# A minibinder against very short patch repair endonuclease

The binder covers a surface of very short patch repair endonuclease, a DNA repair enzyme from Pseudomonadota, that spans a methionine-bearing stretch near the N-terminus, a cluster of aromatic residues and a row of basic side chains. The binder has 72 residues in three helices. All structures and outcomes here are computed predictions, and none comes from a laboratory measurement.

Target sequence: MADTVSPEVRSRMMAANRRRDTGPELLVRRHLHARGLRFRLDVRKLPGSPDLVLARHRAAIFVHGCYWHRHQGCRFATTPKSNQAFWTTKFARNVERDERAIATLLHMGWRVGVVWECALKKDNRDASLSALVAWVHGNSDRTDIPARAPG

Starting binder: MELTEKELEEAIVDIFEKFMQKAKENGDESMGGQLKEFIPYFMTLDLDDPDDYEDAKDLLEHLKKMYDKYNQ

Predicted starting complex, target first:
């Protein structure tokens, strides 16, 4: 029987809860663990379900895909060429949800860090992870890695 | 009517399979390519999360509308 969706594609679709085991998330987890930092994963009780939570540092960390979370000014946040009405709505929802979750966490007294996947590409990885560790040990409420570009 | 997480997941996969089969039968590589753009998006969704569940429902309805239009 000829299927237009290969068995491999169907299998990947049926396993659609792979979010927390992405390569970028693993890089962040391994780096923090290697520095003796303790964290919990996928904390759904907090707004936005942060990817990592360091309770001792009152820090919530999101590891964001640049395309899906619309990383401003990033070459990876491309515009889809088809189904634009659908994607515009979804991207706007993602941005709104992200902004609301971050604002709520800050209001609750959490420190919030966002690590964009582009920052974890090979050329930038070491500097980005070092900046993240420094932020965790510091007192700043908020960071983007890389730092938000001026307008 | 409220689908379970598994029922919603299966409905999405089923409409993908049906639509892709039709595009293949028509030799429509452009539509096939468009459909494949939704797969990575679907794979980001955690249907235990209420917001992602609603997004998956919207995806299902969008795919159904696309399919109905494609078959006119």
């Amino acid at each position: 029987m000829a299927d237009t969706v290969s068995p491999e594609v169907r299998s990947r679709m049926m396993a659609a809860n792979r979010r927390r085991d992405t390569g970028p998330e693993l890089l962040v987890r391994r780096h923090l663990h290697a520095r003796g930092l303790r964290f919990r994963l996928d904390v759904r009780k907090l707004p936005g379900s942060p990817d990592l939570v360091l309770a001792r540092h009152r820090a919530a960390i999101f590891v964001h895909g640049c395309y899906w979370h619309r990383h401003q000014g990033c070459r990876f946040a491309t515009t889809p060429k088809s189904n634009q009405a659908f994607w515009t709505t979804k991207f706007a929802r993602n941005v709104e949800r992200d902004e609301r979750a971050i604002a709520t966490l800050l209001h609750m007294g959490w420190r919030v860090g966002v690590v964009w996947e582009c920052a974890l590409k090979k050329d930038n990885r070491d500097a980005s992870l070092s900046a993240l560790v420094a932020w965790v040990h510091g007192n700043s409420d908020r960071t983007d890695i890389p730092a938000r570009a001026p307008g | 009517m409220e689908l379970t997480e598994k029922e919603l997941e299966e409905a999405i996969v089923d409409i993908f399979e049906k639509f892709m089969q039709k595009a293949k039968e028509n030799g429509d590589e452009s539509m096939g390519g468009q459909l494949k753009e939704f797969i990575p998006y679907f794979m980001t969704l955690d249907l235990d999360d209420p917001d992602d569940y609603e997004d998956a429902k919207d995806l299902l309805e969008h795919l159904k509308k696309m399919y109905d239009k494609y078959n006119q």

Each mutant is made from, and compared with, the best design so far, called the incumbent. Edits are always to the binder.

## Mutant 1: position 37

Changing glutamate 37 to methionine, in helix 2, comes out ahead in the prediction. The glutamate hydrogen-bonds to the target's Ser82, whereas methionine lightly brushes its Tyr67 and Trp87. The binder's Met43 and Leu45 backbone also reach the target's Arg18. A flexible, nonpolar side chain probably suits these aromatic neighbours better than a charge does. This mutant becomes the incumbent.

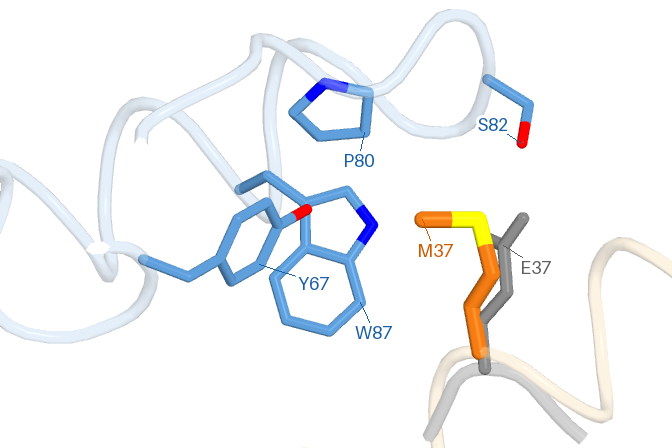
Glutamate 37 to methionine, with the old side chain in gray, the new in orange and the target's Tyr67, Pro80, Ser82 and Trp87 in blue. Here and below, any dashes link polar atoms that lie close in one sampled model; a bond that most other predictions lack is treated as absent in the text.

## Mutant 2: position 41

With tyrosine 41 to leucine, in helix 2, the prediction is essentially unchanged. Both side chains rest against the target's Trp68, Phe86, Trp87 and Lys90, so hydrophobic bulk seems to serve without the ring or hydroxyl. The incumbent keeps its tyrosine.

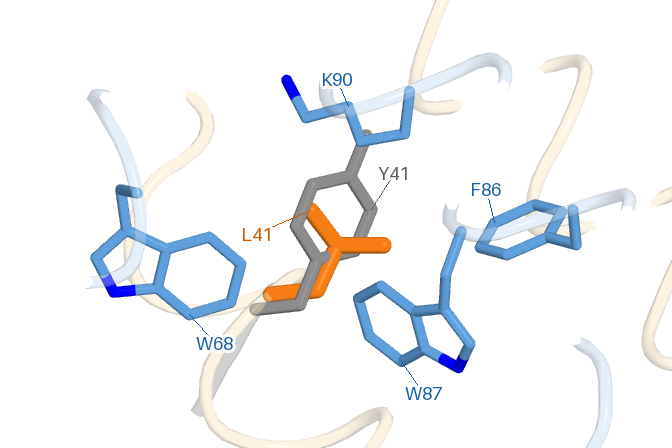
Tyrosine 41 to leucine, beside the target's Trp68, Phe86, Trp87 and Lys90.

## Mutant 3: position 21

Glutamine 21 to glutamate, in helix 1, comes out behind in the prediction and is dropped. Neither residue keeps a lasting contact with the target, so the contacts leave the cost of the added charge unexplained.

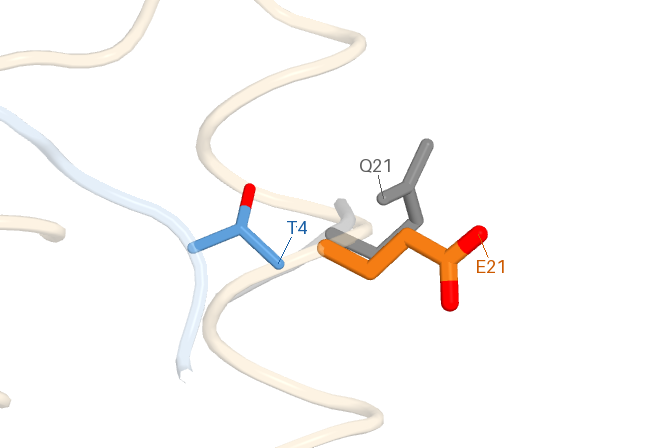
Glutamine 21 to glutamate, shown with the target's Thr4.

## Mutant 4: positions 10, 21 and 40

Three edits together, glutamate 10 to glutamine, glutamine 21 to glutamate and proline 40 to lysine, come out ahead in the prediction. In helix 1, position 10 lets go of the target's Met14, and position 21 still has no partner. In helix 2, lysine only grazes the target's Trp68, where proline sat firmly. The binder repositions, gaining contact with the target's Ser6, Val9 and Ala16 and losing a salt bridge to its Arg18.

Removing a proline may steady helix 2, but no edit can be credited individually, and Glu21 alone was unfavorable. All three pass into the new incumbent.

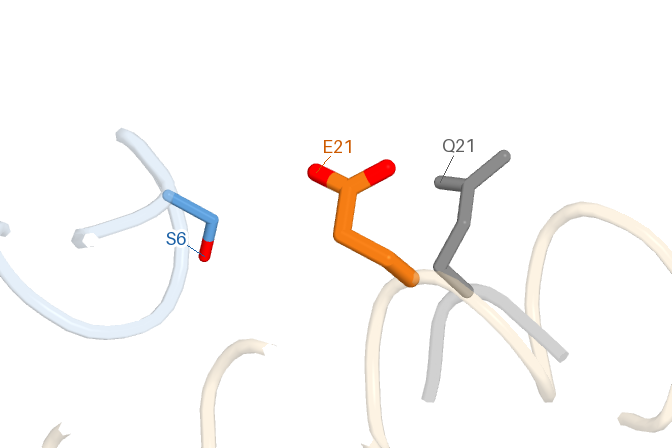
Glutamine 21 to glutamate, shown with the target's Ser6.

## Mutant 5: positions 17, 59 and 62

Combining glutamate 17 to leucine, leucine 59 to aspartate and histidine 62 to leucine puts the design far behind in the prediction. Position 17, in helix 1, moves from the target's Ser6 to its Val5. In helix 3, Asp59 trades contact with the target's Phe86 for a salt bridge to Lys90, while Leu62 spreads across the target's Phe86, Thr89, Lys90 and Arg93.

The binder shifts, and its Val13 leaves the target's Met13. Lost hydrophobic packing may outweigh the new ion pair, though the edits cannot be separated. None is kept.

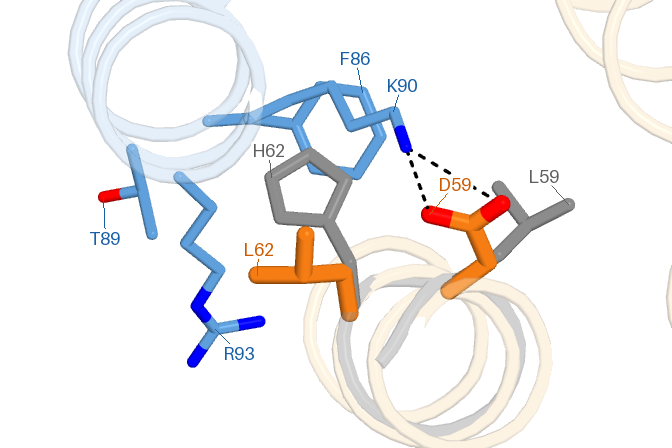
Histidine 62 to leucine and leucine 59 to aspartate, with the old binder overlaid on the new pose, near the target's Phe86, Thr89, Lys90 and Arg93.

## Mutant 6: positions 21 and 38

Glutamate 21 to glutamine with phenylalanine 38 to glycine also falls far behind in the prediction, and the incumbent stands. Position 21 is unengaged either way. In helix 2, Phe38 lies against the target's Asn83, Phe86 and Trp87, whereas glycine only skims its Trp68. The binder moves, and its Tyr41 loses the target's Phe86. Glycine is the likelier cause, since it removes a large ring and tends to weaken helices.

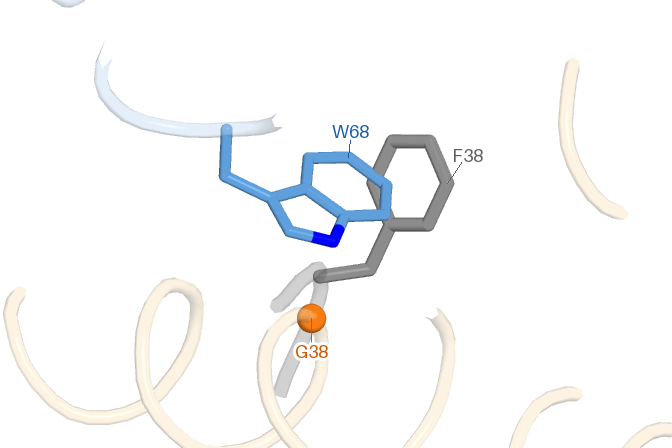
Phenylalanine 38 to glycine, with the old binder overlaid on the new pose, near the target's Trp68.

## Mutant 7: positions 9 and 68

The pair glutamate 9 to arginine and aspartate 68 to alanine comes out ahead in the prediction. In helix 1, Glu9 has no stable partner, but arginine hydrogen-bonds to the backbone of the target's Met13 and Ala15 and lies along its Met13, Met14 and Ala16. Helix 1 also regains contacts with the target's Arg10 and Met14, while those with Ser6 and Val9 lapse. Binder position 68, in helix 3, stays off the interface.

Arginine's long stem and hydrogen-bond donors offer a plausible explanation, although alanine could help by stabilizing its helix. The incumbent now carries both edits.

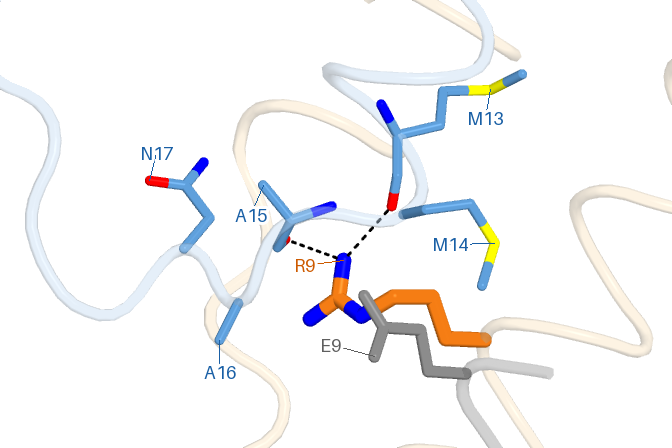
Glutamate 9 to arginine, beside the target's Met13, Met14, Ala15, Ala16 and Asn17.

## Mutant 8: positions 16, 20 and 36

Phenylalanine 16 to leucine, methionine 20 to leucine and lysine 36 to arginine together leave the prediction level. In helix 1, Leu16 has less hold on the target's Met13, and position 20 slides from the target's Thr4 and Val5 to Asp3 and Thr4. In helix 2, the salt bridge to the target's Asp3 fades to slight contact. These conservative swaps seem tolerated as a set, but are not adopted.

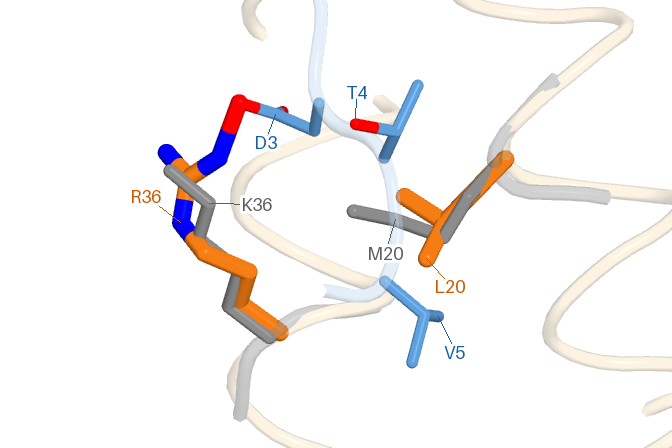
Methionine 20 to leucine and lysine 36 to arginine, near the target's Asp3, Thr4 and Val5.

## Mutant 9: position 37

Taking methionine 37 to glutamate comes out far behind in the prediction. By now the methionine nestles against the target's Tyr67, Trp68 and Trp87, and glutamate finds no lasting partner. New polar contacts elsewhere, with the target's Asn17 and Arg19, do not compensate. As in mutant 1, the aromatic cluster appears to prefer a nonpolar neighbour, and Met37 stays.

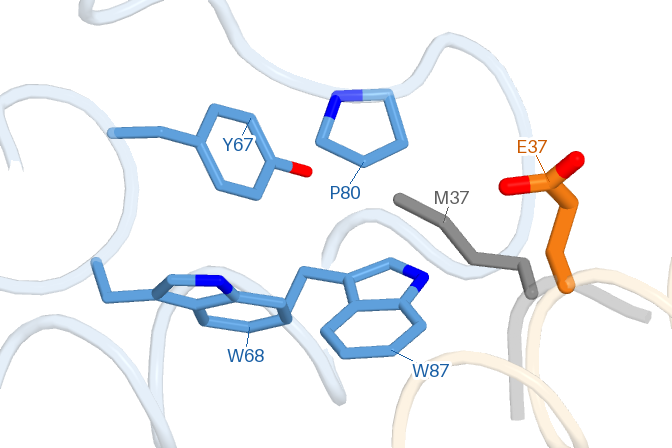
Methionine 37 to glutamate, with the target's Tyr67, Trp68, Pro80 and Trp87.

## Mutant 10: position 10

Glutamine 10 to lysine draws level with the incumbent in the prediction and is not kept. Lysine gives up glutamine's contact with the target's Met14, and the binder's Lys24 loses the target's Ala2. Neither contact seems to count for much here.

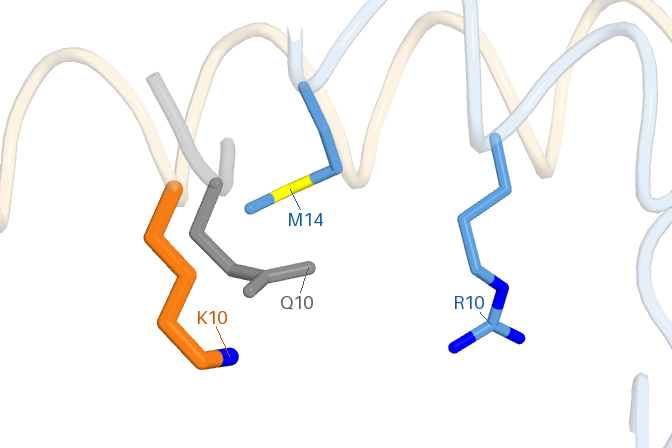
Glutamine 10 to lysine, near the target's Arg10 and Met14.

## Mutant 11: positions 29 and 40

When glutamate 29 to lysine joins lysine 40 to proline, both in helix 2, the design lands far behind in the prediction. Glu29 touches the target's Met1 and hydrogen-bonds to its backbone, while lysine merely brushes its Asp3. Position 40 grazes the target's Trp68 in either form. The binder's Met37 loses the target's Tyr67, and its Lys24 loses Ala2 and Thr4. The charge reversal, a proline-strained helix or both could be responsible. Both edits are discarded.

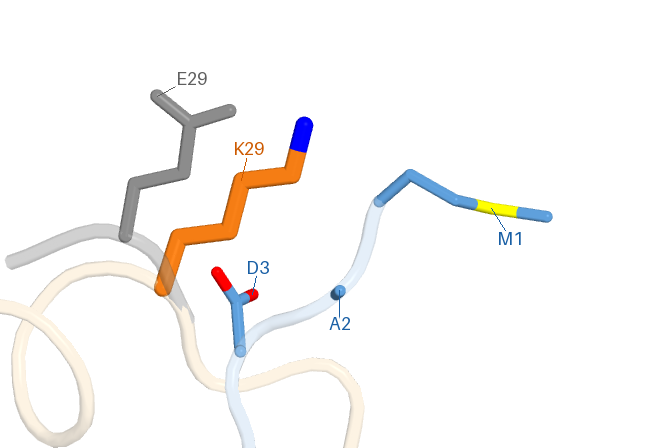
Glutamate 29 to lysine, beside the target's Met1, Ala2 and Asp3.

## Mutant 12: positions 45 and 62

Leucine 45 to phenylalanine plus histidine 62 to valine comes out behind in the prediction, so neither is retained. In the loop after helix 2, phenylalanine makes faint contact with the target's Asn17 and Arg18, where leucine had no partner. Val62 still meets the target's Phe86, but the binder's Leu59 no longer does. Looser packing around that ring may be the cost, though either edit could contribute.

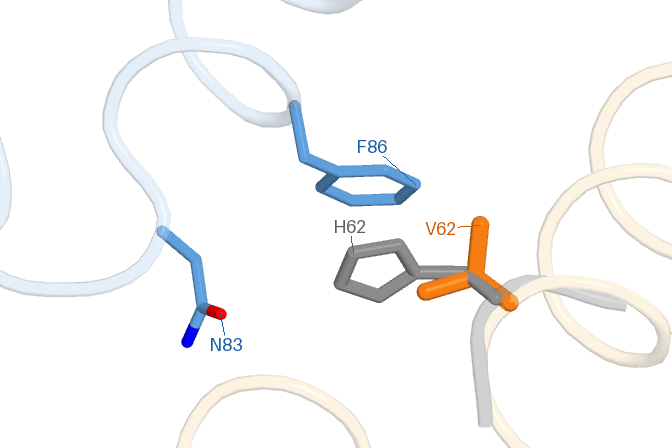
Histidine 62 to valine, with the target's Asn83 and Phe86.

## Mutant 13: positions 24 and 59

Lysine 24 to serine with leucine 59 to arginine finishes far behind in the prediction and is set aside. In the incumbent, Lys24 of helix 1 touches the target's Ala2 and Thr4, and Leu59 meets its Phe86. The mutant cannot be placed reliably on the target, so its contacts are unknown. Arginine may be unwelcome near the target's Lys90, and this is another losing combination with a charge at position 59, but serine's share is unresolved.

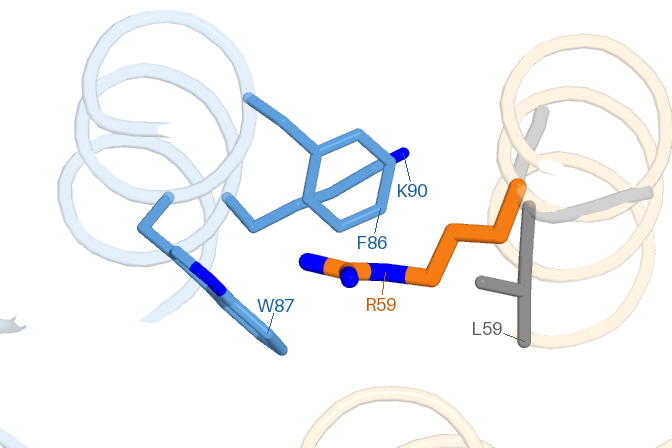
Leucine 59 to arginine, with the mutant overlaid on the earlier design's pose, near the target's Phe86, Trp87 and Lys90.

## Mutant 14: position 29

Shortening glutamate 29 to aspartate makes no real difference to the prediction. Aspartate preserves the contact and backbone hydrogen bond with the target's Met1 and also bonds to the backbone of Ala2. Either acid seems to serve, and the incumbent keeps glutamate.

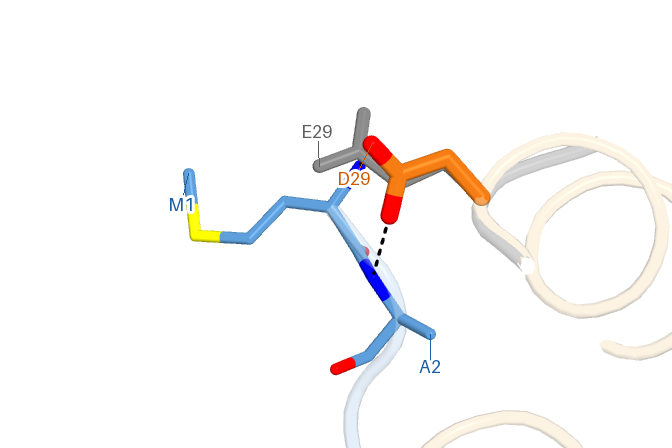
Glutamate 29 to aspartate, beside the target's Met1 and Ala2.

## Mutant 15: position 10

For glutamine 10 to arginine, the prediction is a tie, and glutamine remains. Arginine makes lighter contact with the target's Met14. Together with the lysine result, this suggests a position tolerant of long polar side chains.

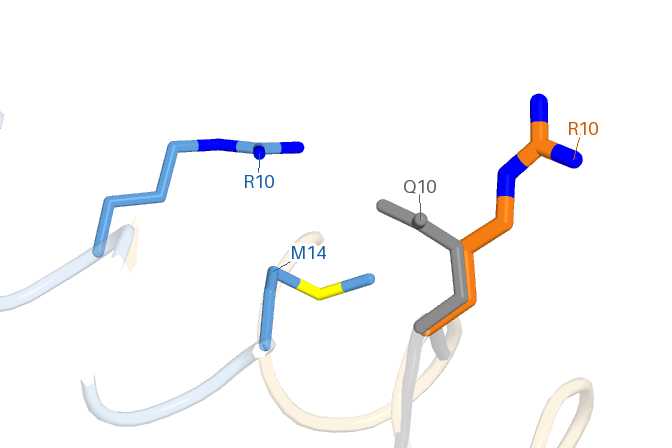
Glutamine 10 to arginine, near the target's Arg10 and Met14.

## Mutant 16: position 38

On its own, phenylalanine 38 to glutamine comes out far behind in the prediction. Glutamine still reaches the target's Trp87 but loses its Asn83 and Phe86, and the binder's Met37 parts from the target's Trp68. A polar amide apparently cannot replace the ring's broad nonpolar face, which also fits the glycine result. Phe38 stays.

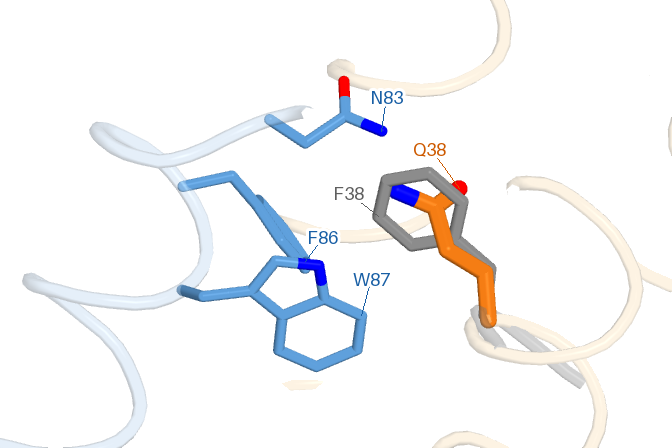
Phenylalanine 38 to glutamine, with the target's Asn83, Phe86 and Trp87.

## Mutant 17: positions 30, 36 and 52

The prediction holds steady under serine 30 to asparagine, lysine 36 to arginine and aspartate 52 to glycine. Position 30, in helix 2, remains unengaged, and in helix 3 glycine loses a faint contact with the target's Arg97. Arg36 again forfeits the salt bridge to the target's Asp3, which therefore looks dispensable. The incumbent is unchanged.

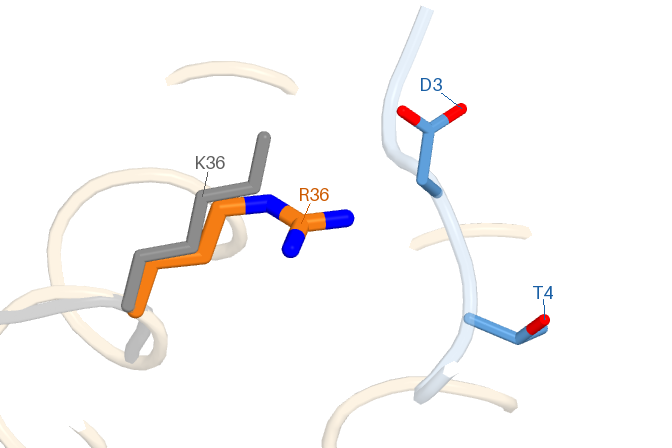
Lysine 36 to arginine, near the target's Asp3 and Thr4.

## Mutant 18: position 23

Alanine 23 to methionine, in helix 1, comes out behind in the prediction and is not taken up. Methionine presses more closely on the target's Ala2, but the binder's Lys24 loses the target's Ala2 and Thr4, and its Glu17 loses Val5. The extra bulk may push the target's N-terminus away from its other partners.

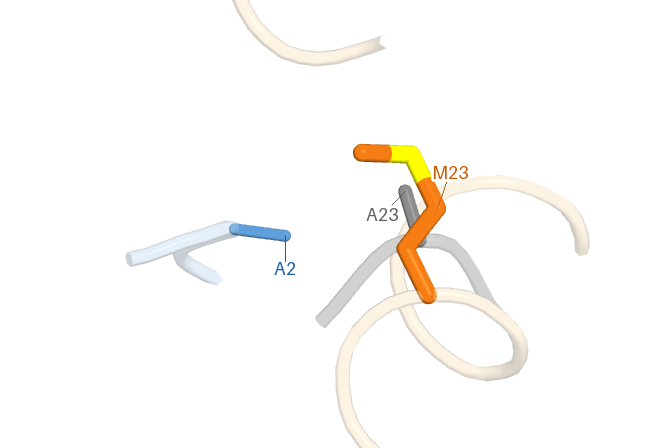
Alanine 23 to methionine, beside the target's Ala2.

## Mutant 19: positions 20, 21 and 32

Methionine 20 to glutamine, glutamate 21 to glutamine and glycine 32 to asparagine come out even in the prediction. Gln20 keeps the target's Thr4 and Val5 and adds Asp3, while position 21 loses a marginal contact with Thr4. In helix 2, Asn32 exchanges glycine's slight contact with the target's Ala2 for contact with Met1 and a hydrogen bond to Thr4. The binder's Lys24 gains a salt bridge to the target's Asp3, but its Glu29 loses the bond to Met1. Gains and losses appear to cancel, and the incumbent stands.

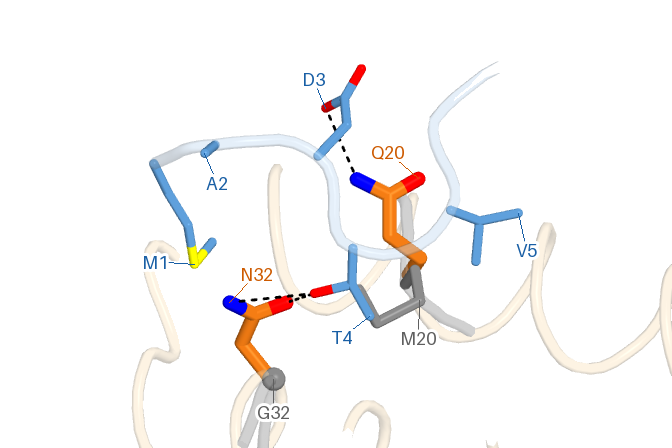
Methionine 20 to glutamine and glycine 32 to asparagine, with the target's Met1, Ala2, Asp3, Thr4 and Val5.

## The best design

Mutant 7 is the best overall, far ahead of the start in the prediction and with a confidently modelled interface. It carries Arg9, Gln10, Glu21, Met37, Lys40 and Ala68.

Final binder: MELTEKELRQAIVDIFEKFMEKAKENGDESMGGQLKMFIKYFMTLDLDDPDDYEDAKDLLEHLKKMYAKYNQ

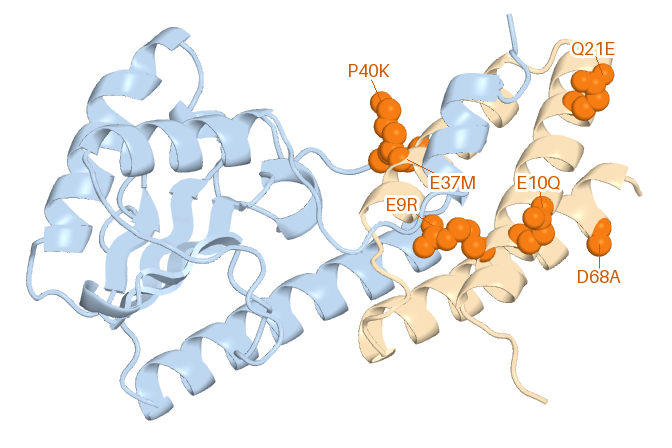
The whole final complex, with the target in pale blue, the binder in pale orange and side chains that differ from the start as orange spheres.

## What the target wants

The predictions most clearly favor nonpolar side chains against the target's Tyr67, Trp68, Phe86 and Trp87. On the binder, that means phenylalanine at 38, methionine at 37 and tyrosine or leucine at 41. Leu59 and His62 border the same cluster and look worth keeping, though they were changed only in combinations.

Around the target's Met13, the modelled interface uses the binder's Val13, Phe16, Ile39, Phe42 and Met43, with Arg9 bonding to the target's backbone. The binder's Asp46, Asp51, Asp55 and Asp58 pair with the basic patch formed by the target's Arg44, Lys90, Arg93 and Arg97, but these acids were never varied. Either acid suits binder position 29, and positions 10, 20 and 36 allow some latitude.

The predictions disfavor glutamate at 37, glutamine at 38 and methionine's bulk at 23. On evidence from combined edits only, they also argue against glycine at 38, a charge at 59, and lysine at 29 paired with proline at 40.